# Binder edits against the C-deglycosylation enzyme beta subunit from Bacillaceae

The target is the C-deglycosylation enzyme beta subunit from Bacillaceae, possibly only one domain of it.

Target sequence: MFEQYLVCEDGFRNVVEDGKAVGFEVKLRIPYYRGIALSLINSIDLEINDQSYAHDDMIFSVETGSFPYHELSTVINNRWEFGEKATLFVKKPGGLEAGMHKVHAVVNLRISYLPWPNIGDDTKHISLEEDRIIA

Starting binder, a 90-residue minibinder: GRLYLDVVKLKNGSYVFIEFEEGEEVDKSNLSQVVLAVVDKDGDPVPIPPDDDPDEPIKYTLEQLEQLLAKVGITVEELIEDVREYLRNR

Computed backbone of the complex, before any changes:
């Protein structure tokens, strides 16, 4: 499994809009040695300190675009490339508390020439960085 | 099946993505079939030679693999040793 490549240790931060934390983000690399179209992502699941977060609150961003989680299955023209740090934004009013967090992500991918799904399951202990401020 | 996919963090901090069968021994004769990709210590993939078929597994000659490893400062012998150690401890 390519799991230890999935969760990036940098870029873990709250996102602040109009002076208020609106959520947090984590950077993910595809747990595979090749990129895929976003429509081939079967699922992305995230826990912070064993707390699960709803797909309805997620936005997944690659260099070429940002998509609410539910739209990913229809996105055939944008890709998650090998080595690219995609951003998983999670809507959470107030964001996360400062300090160390256990970040657990599970990504399930459909790889066209493999007979079974490719799964990345990674856990890292990461301190929050300074907030990302948006207008 | 019995085909396994793993990422190995090498002693120098680089990574290799490998594909191997249960119980397969890794040496020079099969290394170029085992290695799928090389990644530097910053997590950036080392560029591969032109590959115009993204739907098929990548295959290297041993010479091509040596060139990729040189970009991250590793010899074939060092790679074999690190991969064997990983497989013994998994």

Every structure and every change in binding described here is computed by a model; none of it has been measured.

## K9E/L36Q

Problem: The reference is the starting design. K9 lies on the binder's first strand and L36 on its third. Would K9E/L36Q strengthen how the binder grips the target?

Solution: Yes, it is predicted to strengthen binding, and this mutant becomes the reference. Position 9 makes only a light contact with the target's Q4 before and after, and Q36 still packs against the target's Y33, as L36 did. The visible gains are elsewhere: the binder's L3 now packs on the target's W116, and its L5 reaches Y32 and L114. Neither edit explains those gains directly, and the two are not separated.

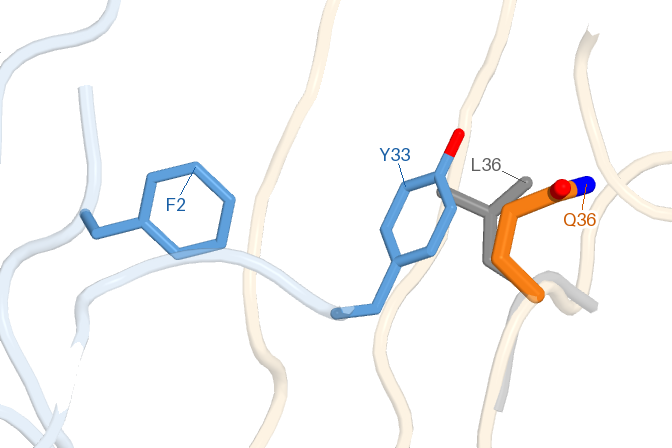
Close-up of L36Q, with the old side chain in gray, the new one in orange and the target's F2 and Y33 in blue. Here and below, any dashes link polar atoms that lie close in one sampled model; the text counts only contacts that most of the models share.

## L5M/D42M

Problem: L5 sits on strand 1, and D42 in the loop after strand 3. If L5M/D42M were made, would you call the result a stronger or weaker binder?

Solution: Weaker, and by a large margin, in the model's prediction; the reference stays as it was. L5 packs on the target's F2, Y32 and L114, while D42 only grazes R29. In the mutant the model finds no dependable placement for the binder, so there are no new contacts to compare. Methionine is greasy like leucine, so simple polarity does not explain the drop.

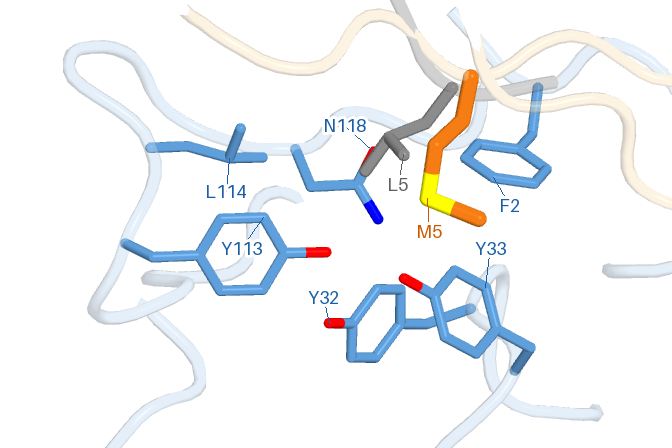
Close-up of L5M, laid onto the earlier design's pose, with the target's F2, Y32, Y33, Y113, L114 and N118.

## V7R/Q36S

Problem: V7 is on strand 1 and Q36 on strand 3. Describe how the V7R/Q36S variant binds the target compared with the reference.

Solution: It is predicted to bind far more weakly than the reference, which is kept. V7 packs against the target's F2, Q4 and Y5, and Q36 against Y33. With both edits in place, the modelled complex loses its definition. A likely contributor is arginine, which puts a long, charged side chain where a small greasy one had packed. Serine is also shorter than glutamine, and the pair cannot be untangled.

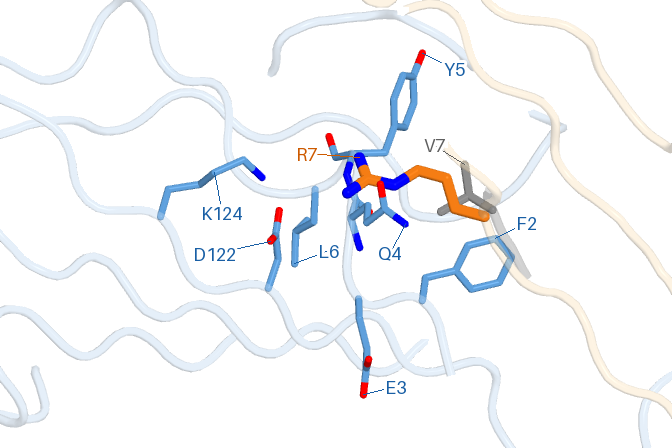
Close-up of V7R, laid onto the earlier design's pose, with the target's F2, E3, Q4, Y5, L6, D122 and K124.

## D6L/Q36M

Problem: D6 is a strand 1 residue close to the start of the target chain; Q36 is on strand 3. What happens to affinity for the target when D6L/Q36M is introduced into the binder?

Solution: Predicted affinity falls sharply, and the reference is unchanged. D6 lightly touches the target's M1, F2 and E3, and Q36 packs on Y33. Neither contact can be traced in the mutant, whose position on the target is uncertain. Both edits swap a polar side chain for a greasy one. At position 6 that removes any chance of a side-chain hydrogen bond, which may matter, though the pairing leaves this unproven.

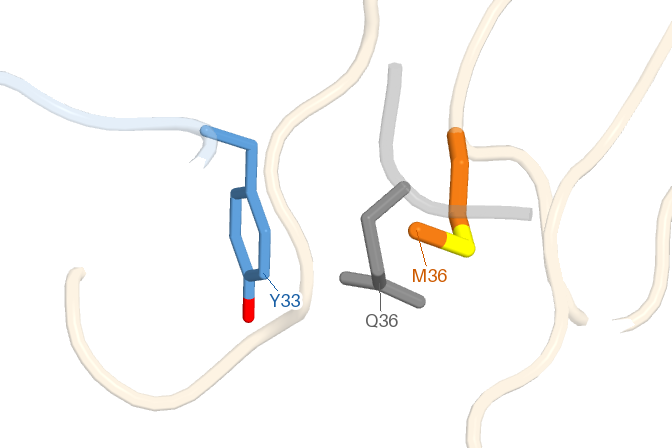
Close-up of Q36M, laid onto the earlier design's pose, with the target's Y33.

## E9R/F17Y

Problem: E9 is near the end of strand 1, and F17 is on strand 2. Classify the effect of E9R/F17Y on interface affinity: enhancing, neutral, or detrimental?

Solution: Detrimental, strongly so by prediction, and the reference carries on. E9 has only a slight contact with the target's Q4. F17 is far busier, packing on F2, Y5, Y32, Y33 and F82. The model cannot place the mutant reliably. Tyrosine keeps the aromatic ring but adds a polar hydroxyl, which may sit poorly among so many aromatic neighbors. The charge reversal at position 9 could also contribute.

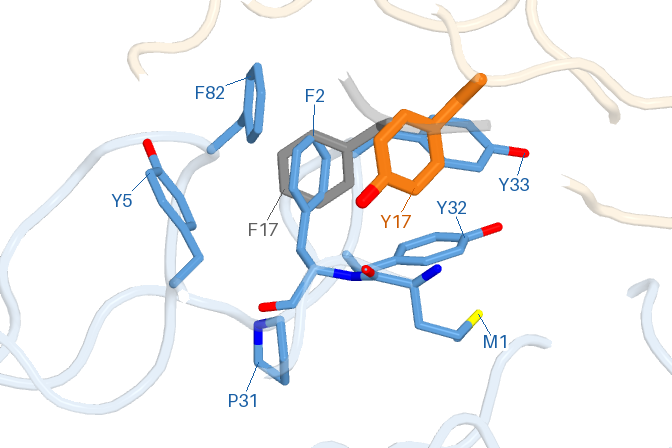
Close-up of F17Y, with the target's M1, F2, Y5, P31, Y32, Y33 and F82.

## F17P/D51K

Problem: F17 is on strand 2, and D51 is in the long loop that follows strand 3. Does F17P/D51K reduce the binder's affinity for the target?

Solution: Yes, the prediction is a large reduction, so the reference is retained. F17 packs on five target residues, F2, Y5, Y32, Y33 and F82, and D51 forms a salt bridge with the target's R34. Both sets of contacts go unresolved in the mutant. Proline has no aromatic ring to offer, and lysine carries the same positive charge as R34. Either change could plausibly hurt; the result does not say which does more.

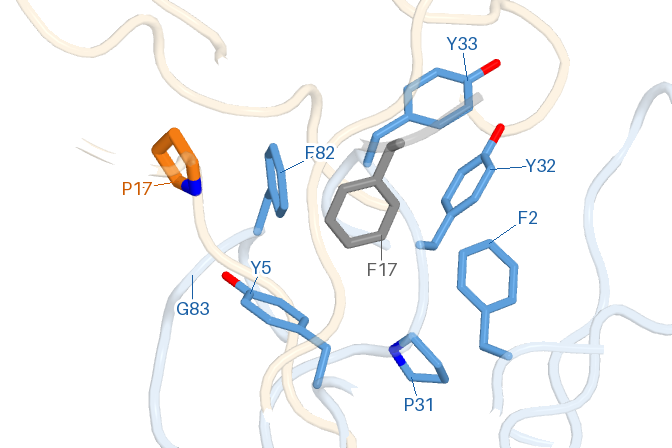
Close-up of F17P, laid onto the earlier design's pose, with the target's F2, Y5, P31, Y32, Y33, F82 and G83.

## E9Y/G43L

Problem: E9 is on strand 1, and G43 in the loop after strand 3. Would E9Y/G43L strengthen how the binder grips the target?

Solution: No, it is predicted to weaken the grip severely, and the reference stands. E9 touches the target's Q4 only lightly, whereas the backbone of G43 hydrogen-bonds to Y5. The mutant gives no trustworthy arrangement in which to look for that bond. Glycine has no side chain, so leucine's bulk may crowd this close backbone contact. Tyrosine at position 9 changes at the same time and cannot be cleared.

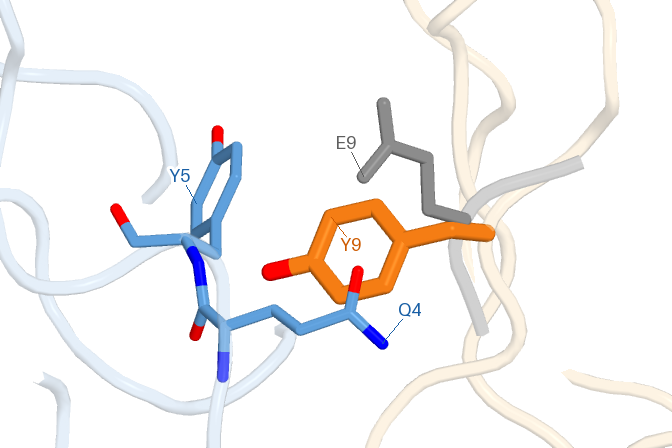
Close-up of E9Y, laid onto the earlier design's pose, with the target's Q4 and Y5.

## L3K/D6N

Problem: L3 and D6 both belong to strand 1. If L3K/D6N were made, would you call the result a stronger or weaker binder?

Solution: Weaker, by a plain predicted margin, so neither edit is carried forward. L3 packs on the target's W116, but K3 only brushes it. D6 lightly touches M1, F2 and E3, while N6 keeps just the touch on M1. Lysine's charge probably makes it a poorer partner than leucine for the large aromatic W116. The thinner contact at position 6 may add to the loss.

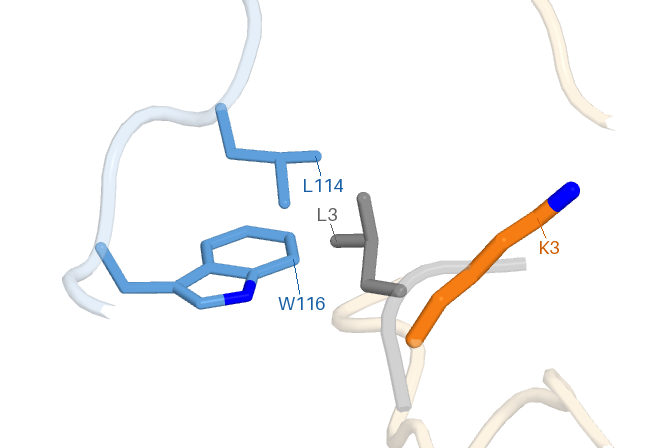
Close-up of L3K, with the target's L114 and W116.

## L5A/E56P

Problem: L5 is on strand 1, and E56 in the long loop. Describe how the L5A/E56P variant binds the target compared with the reference.

Solution: It is expected to bind more weakly than the reference, which is kept. L5 packs on the target's F2, Y32 and L114; A5 holds on to F2 alone, as its small side chain would suggest. The backbone hydrogen bond from position 56 to R34 survives the change to proline. Contacts also vanish elsewhere: the binder's L3 with W116, E19 with Y113, and D51 with R34. Which edit causes those losses is unclear.

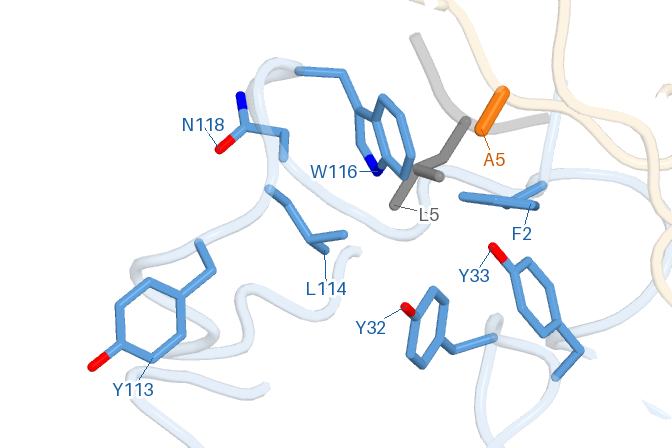
Close-up of L5A, with the target's F2, Y32, Y33, Y113, L114, W116 and N118.

## D6T/Q36L

Problem: D6 is on strand 1, and Q36 on strand 3. What happens to affinity for the target when D6T/Q36L is introduced into the binder?

Solution: Predicted affinity rises, and the mutant becomes the reference, with leucine back at position 36. D6 had only light contacts with M1, F2 and E3, but the side chain of T6 hydrogen-bonds to the backbone of the target's M1. That small, uncharged polar group is a plausible source of the gain. L36 packs on Y33 just as Q36 did. The improvement comes despite lost contacts from the binder's L3 to W116, L5 to L114 and E19 to Y33.

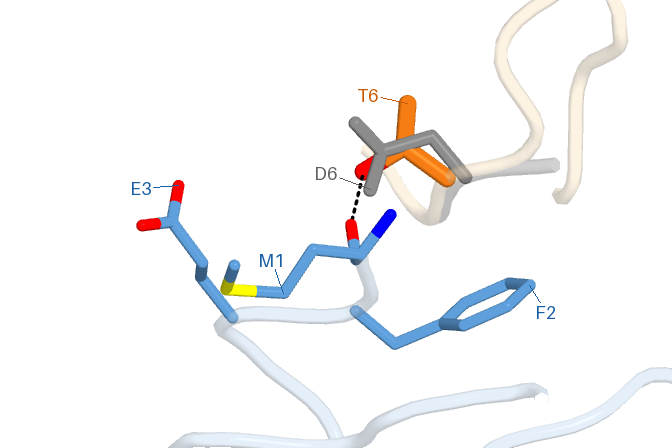
Close-up of D6T, with the target's M1, F2 and E3.

## D42M/D51G

Problem: Both residues are in loops beyond strand 3. Classify the effect of D42M/D51G on interface affinity: enhancing, neutral, or detrimental?

Solution: Enhancing, according to the prediction, and both edits pass into the reference. D42 barely meets the target's R29; M42 lightly touches R29 and K85. D51 has only a faint contact with R34, and G51 has no steady contact at all. Nearby, the backbone of the binder's D55 gains a hydrogen bond to R34. That bond may help, but the contacts do not show which edit brings it about.

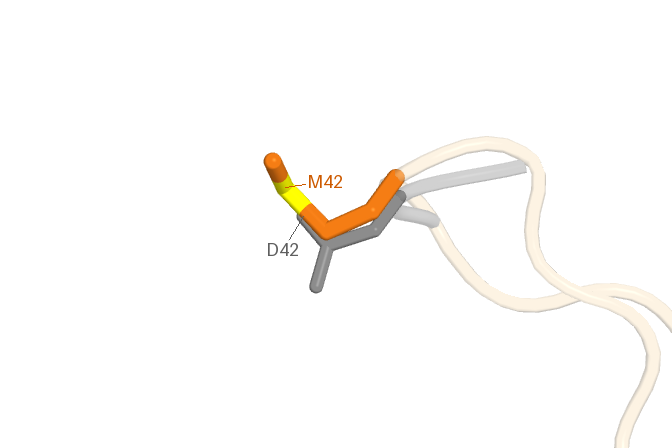
Close-up of D42M, where no target residue is close enough to be drawn.

## F17Y/D53F

Problem: F17 is on strand 2, and D53 in the long loop. Does F17Y/D53F reduce the binder's affinity for the target?

Solution: Yes, it is predicted to reduce it greatly, and the reference remains in place. F17 packs on the target's F2, Y5, Y32, Y33 and F82, while D53 makes slight contact with R34. The model offers no firm pose for the mutant. Tyrosine's added hydroxyl may again be unwelcome in the aromatic pocket. Phenylalanine at position 53 also gives up a negative charge near the positive R34, so the blame stays shared.

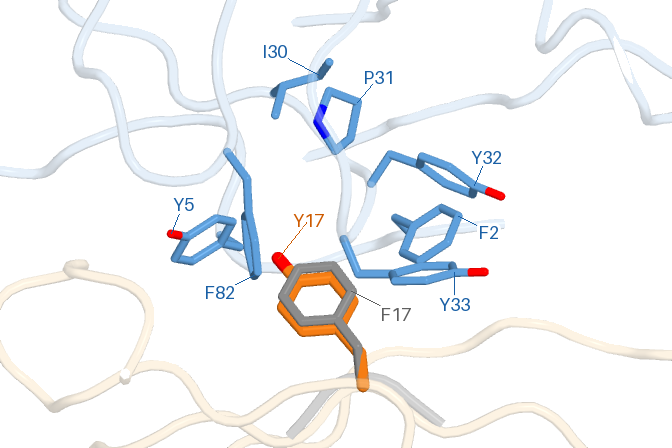
Close-up of F17Y, laid onto the earlier design's pose, with the target's F2, Y5, I30, P31, Y32, Y33 and F82.

## V7I/F17V

Problem: V7 on strand 1 and F17 on strand 2 both face the target. Would V7I/F17V strengthen how the binder grips the target?

Solution: No, the grip is predicted to become far weaker, and the reference is untouched. V7 packs on the target's F2, Q4 and Y5; F17 on F2, Y5, Y32, Y33 and F82. Neither set can be followed into the mutant, where the binder's placement is in doubt. Both replacements are greasy, so polarity is not the issue. Valine is smaller than phenylalanine and lacks its ring, a likely handicap here, but V7I may also matter.

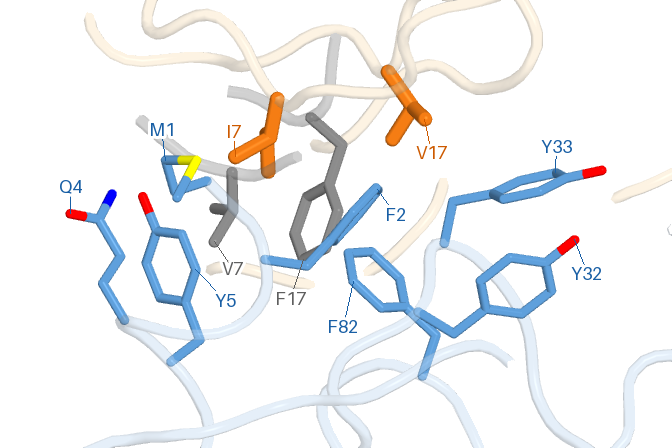
Close-up of F17V and V7I, with the target's M1, F2, Q4, Y5, Y32, Y33 and F82.

## G43K/E56D

Problem: G43 and E56 both sit in loops after strand 3. If G43K/E56D were made, would you call the result a stronger or weaker binder?

Solution: Weaker, and heavily so in the computed ranking; the reference does not change. The backbone of G43 hydrogen-bonds to the target's Y5, and the backbone of E56 to R34. The mutant's modelled pose is too uncertain to show whether either bond persists. E56D keeps the negative charge, so it is the milder swap. Lysine's long, charged side chain in place of none at all is the likelier problem, though not an isolated one.

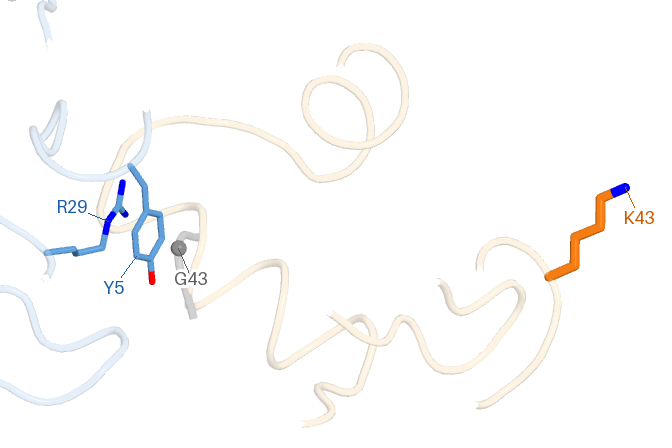
Close-up of G43K, laid onto the earlier design's pose, with the target's Y5 and R29.

## V7M/E56A

Problem: V7 is on strand 1, and E56 in the long loop. Describe how the V7M/E56A variant binds the target compared with the reference.

Solution: It is predicted to bind far more weakly than the reference, which is retained. V7 packs on the target's F2, Q4 and Y5; M7 keeps F2 and Y5 but loses Q4. The binder's Y15 and V39 also stop packing on Y5. The backbone bond from position 56 to R34 is intact. The losses gather around position 7, so methionine's longer side chain may disturb the packing there.

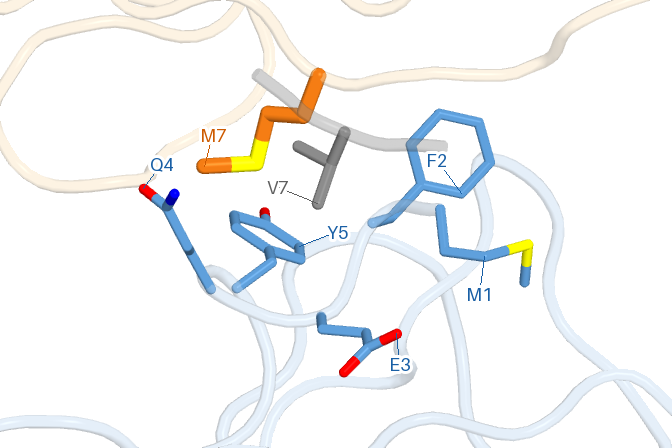
Close-up of V7M, with the target's M1, F2, E3, Q4 and Y5.

## L5Q/M42D

Problem: L5 is on strand 1, and M42 in the loop after strand 3. What happens to affinity for the target when L5Q/M42D is introduced into the binder?

Solution: Predicted affinity holds roughly steady, and the reference is kept. Q5 pairs backbone to backbone with the target's M1 and packs on F2, just as L5 does. D42 lightly touches R29 and K85, as M42 does. The one listed loss is the hydrogen bond from the backbone of the binder's D55 to R34. With the direct contacts preserved, a near-even result is unsurprising, although two opposing effects could also cancel.

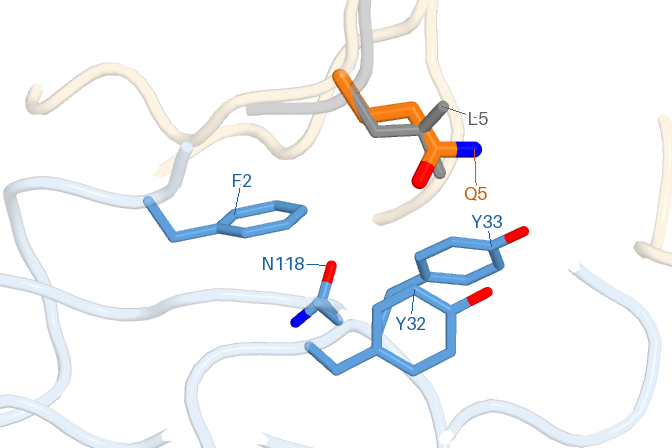
Close-up of L5Q, with the target's F2, Y32, Y33 and N118.

## T6I/F17L

Problem: T6 is on strand 1, and F17 on strand 2. Classify the effect of T6I/F17L on interface affinity: enhancing, neutral, or detrimental?

Solution: Detrimental, with a large predicted loss, so the reference keeps both residues. T6 uses its side chain to hydrogen-bond to the backbone of the target's M1, and F17 packs on F2, Y5, Y32, Y33 and F82. The model has no settled pose for the mutant. Isoleucine cannot make a side-chain hydrogen bond, and leucine is greasy but not aromatic. Each is a plausible cause, and they were changed together.

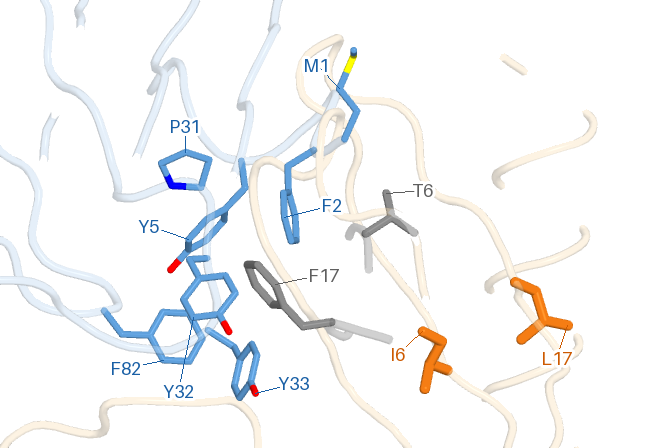
Close-up of F17L and T6I, laid onto the earlier design's pose, with the target's M1, F2, Y5, P31, Y32, Y33 and F82.

## L5K/F17L

Problem: L5 is on strand 1, and F17 on strand 2. Does L5K/F17L reduce the binder's affinity for the target?

Solution: Yes, a large reduction is predicted, and the reference stands. L5 pairs with the target's M1 through its backbone and packs on F2, while F17 covers F2, Y5, Y32, Y33 and F82. None of this can be located with confidence in the mutant. Lysine places a charge beside the greasy F2, and leucine lacks phenylalanine's ring. Both may weaken the packing, in shares that remain unknown.

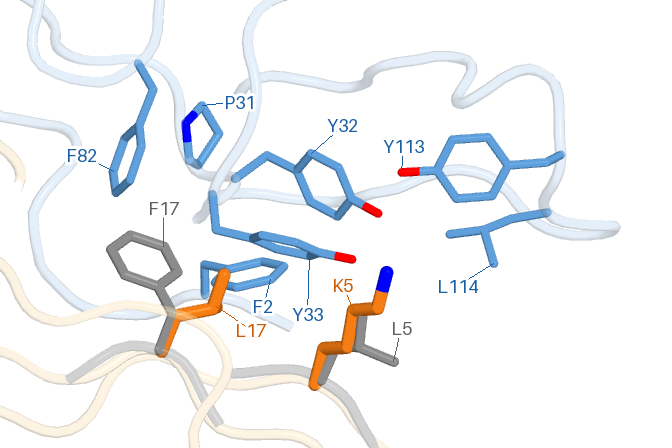
Close-up of F17L and L5K, laid onto the earlier design's pose, with the target's F2, P31, Y32, Y33, F82, Y113 and L114.

## The best design

The best design is the reference that came out of D42M/D51G. It differs from the start by D6T, K9E, D42M and D51G, and is predicted to bind far better than the start did.

Final binder: GRLYLTVVELKNGSYVFIEFEEGEEVDKSNLSQVVLAVVDKMGDPVPIPPGDDPDEPIKYTLEQLEQLLAKVGITVEELIEDVREYLRNR

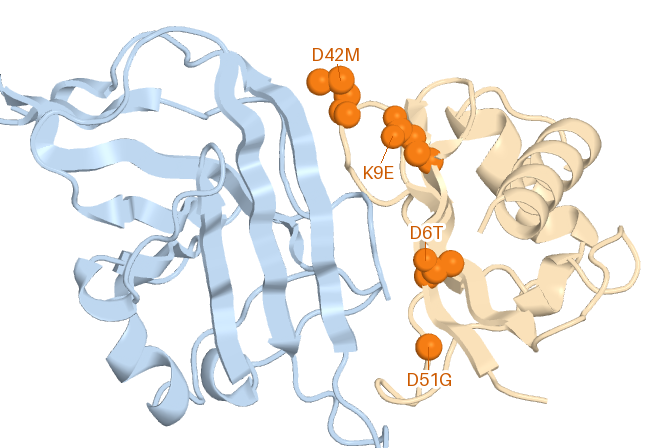
The whole final complex, with the target in pale blue, the binder in pale orange, and the side chains that differ from the start as orange spheres.

## What this target wants from a binder

The predictions favor a greasy, aromatic center. Binder F17 covers the target's F2, Y5, Y32, Y33 and F82, and every mutant that replaces it, with tyrosine, proline, valine or leucine, falls far behind. Each had a second edit, but the pattern favors keeping phenylalanine.

V7 is similar: arginine, isoleucine and methionine all accompany large losses, so a small valine against F2, Q4 and Y5 looks safest. At position 6, a small polar side chain that can reach the backbone of M1 appears best. Threonine came with a gain, and greasy replacements with large losses. Position 5 is less strict: glutamine came through about even, while alanine, methionine and lysine appeared in weaker mutants.

In the loops, the predictions favor leaving G43 without a side chain, since leucine and lysine there both came with large losses. The backbone bonds from P54, D55 and E56 to R34 are worth preserving, though keeping the one at position 56 did not rescue its mutants. Positions 42 and 51 have more freedom: methionine and glycine arrived together with a gain. Lysine at 51, facing the positive R34, is best avoided. Position 36 packs on Y33 as either leucine or glutamine, and both appear in improved designs; serine and methionine appear only in much weaker ones.

Since every mutant carried two edits, these are leanings rather than rules.